# Tuning a nanobody against the co-chaperone Jac1

The target is the mitochondrial J-type co-chaperone Jac1 from Schizosaccharomyces pombe: FHSSSCQSEAKNFYKQFEGDISDPPPKGPFDIDLGALKSSYLRKMKTLHPDVAQGKDAALAQRDSAELSKAYNTLKAPLTRAEYILQLQGINPVSEDISNSDPEFLMEIMDVHENISASRDSPEKLLQLSQENQGRKVQEINEIRKAMESSNWDSALLYVNRLRYWNTIDKILHDL

The starting binder is a 119-residue nanobody: EVQLVESGGGLVQPGGSLTLSCAASGFTFSEIKLAWYRQAPGKKRELVAGISSGGSDHYMDSVKGRFTISRDNAKNSVYLQMNSLRAEDTAVYYCATRIWTYYTYMDVWGQGTLVTVSS

The site on Jac1 is helical, with Pro103, Leu106, Met107 and Met110 forming a nonpolar patch beside the acidic Glu104, Glu108, Asp111 and Glu114. The nanobody meets this stretch with its framework and its CDR1 and CDR2 loops, while CDR3 lies along Jac1's Glu132 to Gln139. Numbering is sequential along each chain and follows no antibody scheme.

All structures and outcomes here are computed predictions, not laboratory measurements.

## K33F

Q: Would the nanobody be expected to bind better or worse after K33F?

A: Neither, it should be similar. Lys33 in CDR1 rests against Jac1's Asp111. Phenylalanine keeps that contact and reaches Glu108, but gives up a positive charge near these acids, so the effects may cancel.

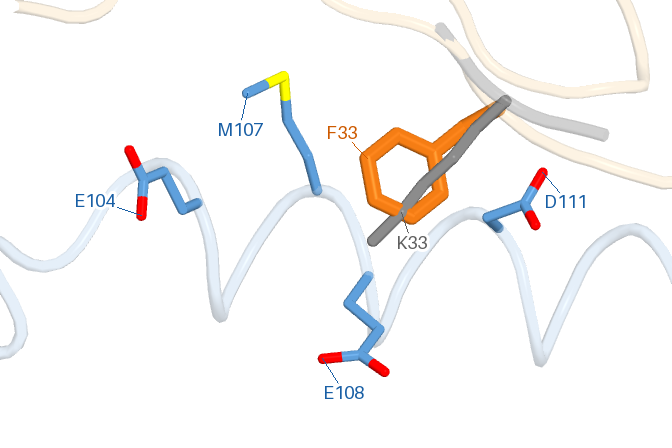
K33F, with the old side chain in gray, the new one in orange, and Jac1's Glu104, Met107, Glu108 and Asp111 in blue. The close-ups each come from a single predicted structure, whose polar contacts are dashed; the description keeps to bonds found in a majority of the models.

## K33Y and G55R

Q: Is pairing K33Y with G55R harmful or helpful?

A: Very harmful, the prediction suggests. The parent's Lys33 touches Jac1's Asp111, while Gly55 in CDR2 has no steady partner. The variant cannot be placed reliably on the target, so contacts offer no explanation, and neither mutation can take the blame alone.

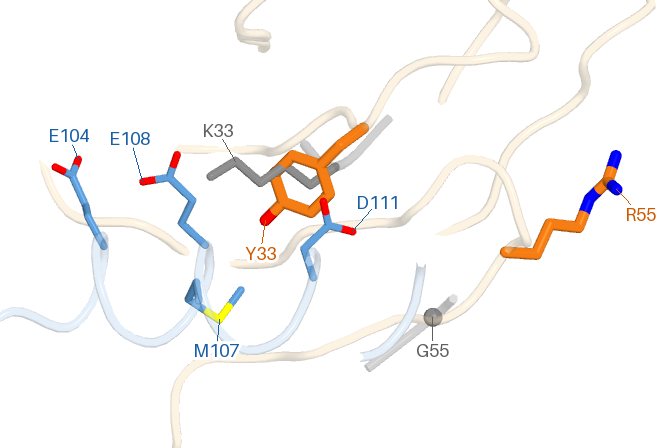
K33Y and G55R, shown with Jac1's Glu104, Met107, Glu108 and Asp111.

## S53W and S56R

Q: Do S53W and S56R undermine what the parent sequence already does well?

A: In the model, they probably do. These CDR2 serines hydrogen-bond to Jac1's Asp111, Glu114 and Asn115. Trp53 instead leans on the target's Ala118, while Arg56 lies against Met107 and Met110 and forms salt bridges with Asp111 and Glu114.

The nanobody shifts, gaining contacts early in CDR1 but separating its Lys33 and Tyr37 from Jac1's Asp111 and Glu104, respectively. Attractive new contacts may not repay the ones they displace.

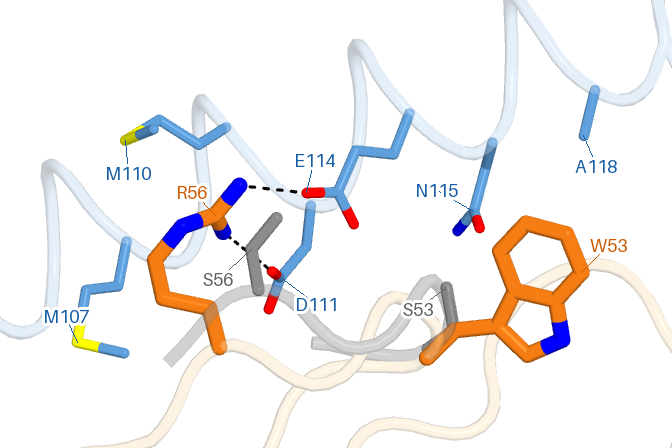
S53W and S56R beside Jac1's Met107, Met110, Asp111, Glu114, Asn115 and Ala118.

## K33W and D57T

Q: Would predicted binding be better or worse after K33W and D57T?

A: Better. Trp33 keeps lysine's contact with Jac1's Asp111 and adds Met107, a plausible partner for a broad ring. Position 57 in CDR2 has no steady contact before or after, though removing an acid could help against an acidic site.

Some framework packing is lost, and the credit cannot be divided between the mutations. Both enter the parent sequence.

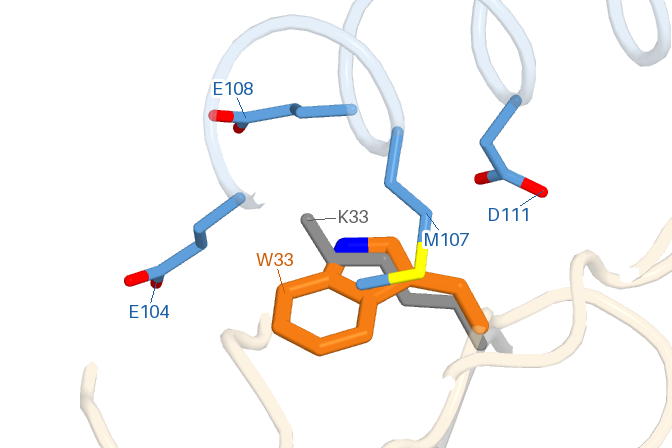
K33W beside Jac1's Glu104, Met107, Glu108 and Asp111.

## W33H

Q: Is W33H harmful or helpful?

A: Harmful, by the prediction. Histidine hydrogen-bonds to Jac1's Asp111 but loses tryptophan's contact with Met107. Despite some gains elsewhere, the nanobody also loses Ser53's bonds to the target's Asp111 and Glu31's salt bridge to Lys125. The larger ring seems to support the surrounding interface better.

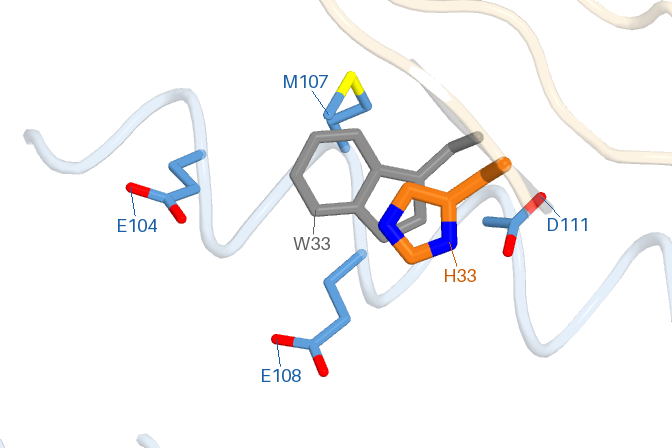
W33H near Jac1's Glu104, Met107, Glu108 and Asp111.

## S52H

Q: Does S52H undermine the parent sequence's modelled fit?

A: Yes, severely. Ser52 in CDR2 sits against Jac1's Asp111 and hydrogen-bonds to Glu114. With histidine, no dependable arrangement of the complex emerges. The ring may be too bulky here, though there are no new contacts to confirm that.

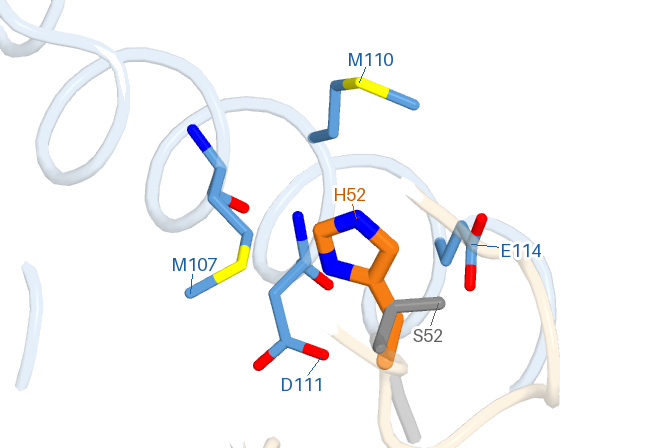
S52H, shown with Jac1's Met107, Met110, Asp111 and Glu114.

## S52T

Q: Should the nanobody bind better or worse after S52T?

A: Better, according to the prediction. Threonine preserves serine's contact with Jac1's Asp111 and its hydrogen bond to Glu114, and also reaches Met110. Its extra methyl group likely adds nonpolar packing without sacrificing the hydroxyl. S52T is carried forward.

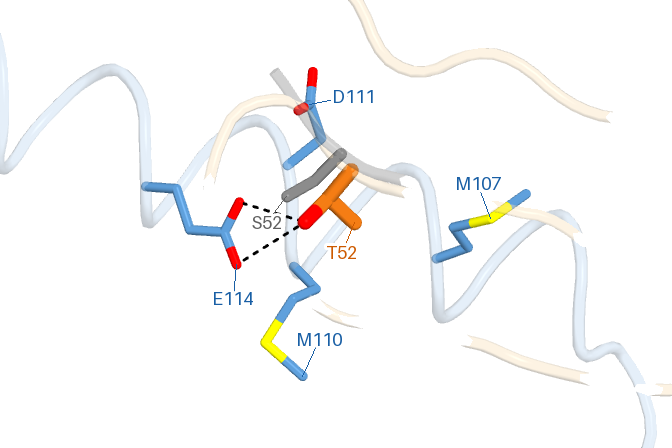
S52T beside Jac1's Met107, Met110, Asp111 and Glu114.

## H58A

Q: Is H58A predicted to be harmful or helpful?

A: Neither, apparently. His58 in CDR2 touches Jac1's Pro103, whereas alanine makes no lasting contact. Elsewhere, a backbone hydrogen bond to the target's Gln139 appears and one to Asn115 disappears. Histidine seems to contribute little, and the parent sequence stays unchanged.

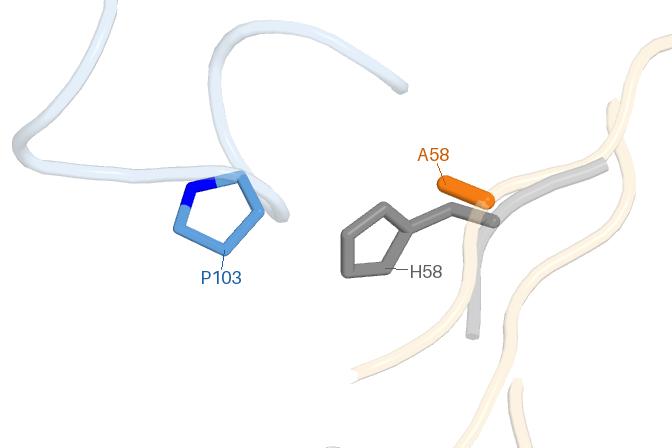
H58A near Jac1's Pro103.

## H58V

Q: Does H58V undermine what the parent sequence does well?

A: No, it is predicted to build on it. Valine trades histidine's contact with Jac1's Pro103 for Met107, while the nanobody's Leu47 picks up Pro103. A compact, branched hydrocarbon may suit this patch by reaching where alanine cannot. Although the nanobody's Glu31 loses a backbone bond to the target's Asn115, H58V joins the parent sequence.

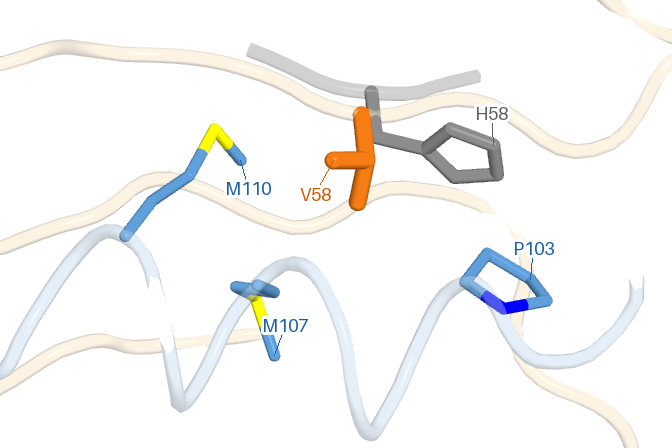
H58V beside Jac1's Pro103, Met107 and Met110.

## Y103N

Q: Would modelled binding be better or worse after Y103N?

A: Neither, it should be similar. Tyr103 in CDR3 lies against Jac1's Gln131 and Gln134, while asparagine only grazes Gln131 and Gly135. The ring's packing looks dispensable, but the mutation is not kept.

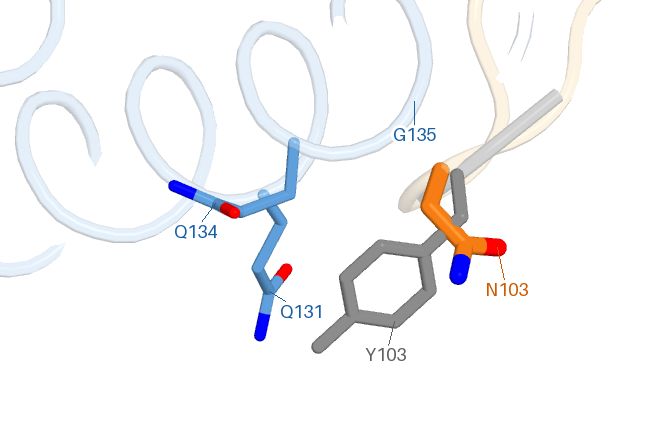
Y103N near Jac1's Gln131, Gln134 and Gly135.

## I32K

Q: Is I32K harmful or helpful?

A: Helpful, in the prediction. Both side chains at this CDR1 position merely brush Jac1's Asp111, so direct contact does not explain the gain. Nearby, the nanobody's Trp33 gains a hydrogen bond to the target's Glu108, and its Ala35 meets Met107. Lysine may adjust the loop or complement the site's negative charge. I32K is carried forward.

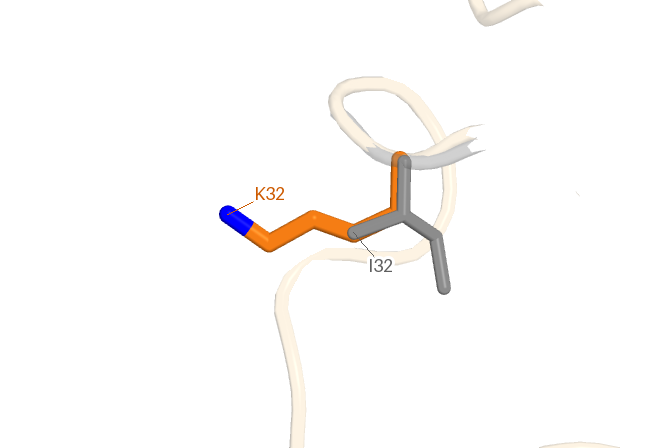
I32K, with no Jac1 residue close enough to be drawn.

## W33N

Q: Does W33N undermine the parent sequence's predicted hold on Jac1?

A: Yes, it does. Trp33 touches the target's Met107 and Asp111 and hydrogen-bonds to Glu108, whereas asparagine contacts and bonds to Asp111 alone. The nanobody also loses Ala35's packing and backbone bonds from Ser53 and Gly54. As with histidine, a bond to Asp111 seems a poor exchange for tryptophan's reach.

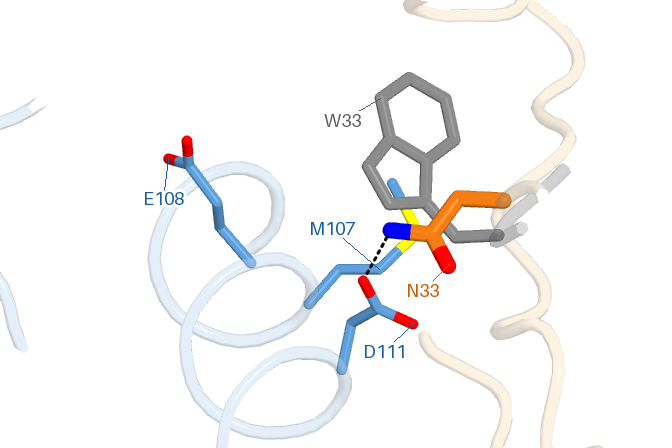
W33N beside Jac1's Met107, Glu108 and Asp111.

## Y105H

Q: Would the nanobody bind better or worse after Y105H?

A: Neither, binding is expected to be similar. Tyr105 in CDR3 rests on Jac1's Gln139 and hydrogen-bonds to it. Histidine keeps only the bond, which may be enough, even though the nanobody's Trp33 also loses its bond to the target's Glu108. The parent sequence retains tyrosine.

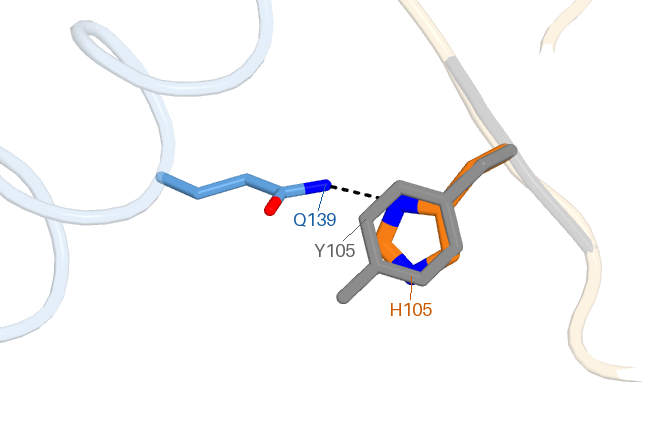
Y105H beside Jac1's Gln139.

## G50F

Q: Is G50F harmful or helpful?

A: Harmful, as modelled. Gly50 in CDR2 scarcely reaches Jac1's Met107. Phenylalanine presses against it, but the nanobody's Trp33 and Ala35 both lose that methionine, and Trp33 loses its bond to the target's Glu108. Despite gains elsewhere, the new ring appears to crowd out useful neighbors.

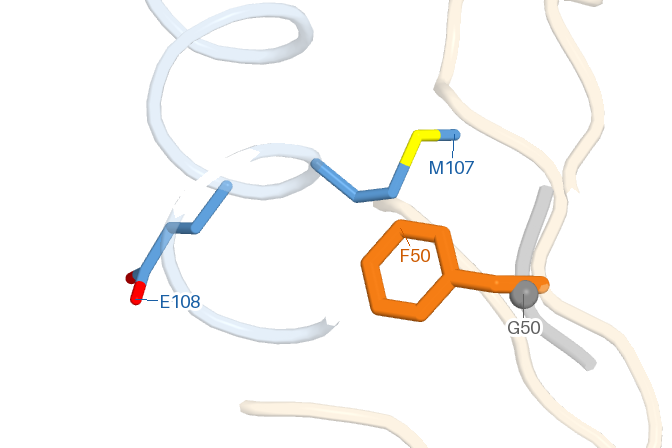
G50F near Jac1's Met107 and Glu108.

## What Jac1 wants from a binder

The best design carries I32K, K33W, S52T, D57T and H58V, and is predicted to be far better than the start.

Its sequence is: EVQLVESGGGLVQPGGSLTLSCAASGFTFSEKWLAWYRQAPGKKRELVAGITSGGSTVYMDSVKGRFTISRDNAKNSVYLQMNSLRAEDTAVYYCATRIWTYYTYMDVWGQGTLVTVSS

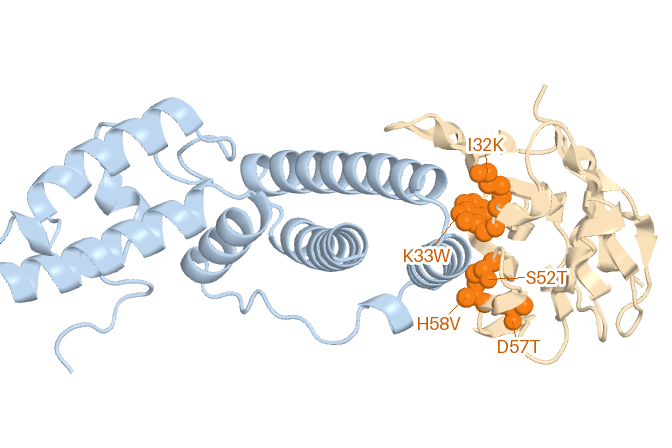
The final complex, with Jac1 in pale blue, the nanobody in pale orange, and side chains that differ from the start as orange spheres.

The predictions favor well-fitted packing around Jac1's Met107 and Met110. On the nanobody, that means tryptophan at 33, a small hydroxyl-bearing threonine at 52 and a compact, nonpolar valine at 58, with glycine at 50 leaving room.

They also favor polar partners for the neighboring acids. The nanobody's Thr52, Ser53, Gly54 and Ser56 share hydrogen bonds across Jac1's Asp111, Glu114 and Asn115. Its Tyr37 bonds to the target's Glu104, its Arg98 pairs with Glu108, and its Lys32 seems to help indirectly. Farther along, its Trp100 covers Jac1's Glu132, Gly135 and Arg136, though no variant tests it, and CDR3 positions 103 and 105 each tolerate a smaller polar residue.

The predictions argue against smaller polar replacements for the nanobody's Trp33, rings at 50 or 52, K33Y combined with G55R, and probably bulky residues at 53 and 56 together. At this site, an added contact seems most useful when it leaves the central packing and hydrogen bonds in place.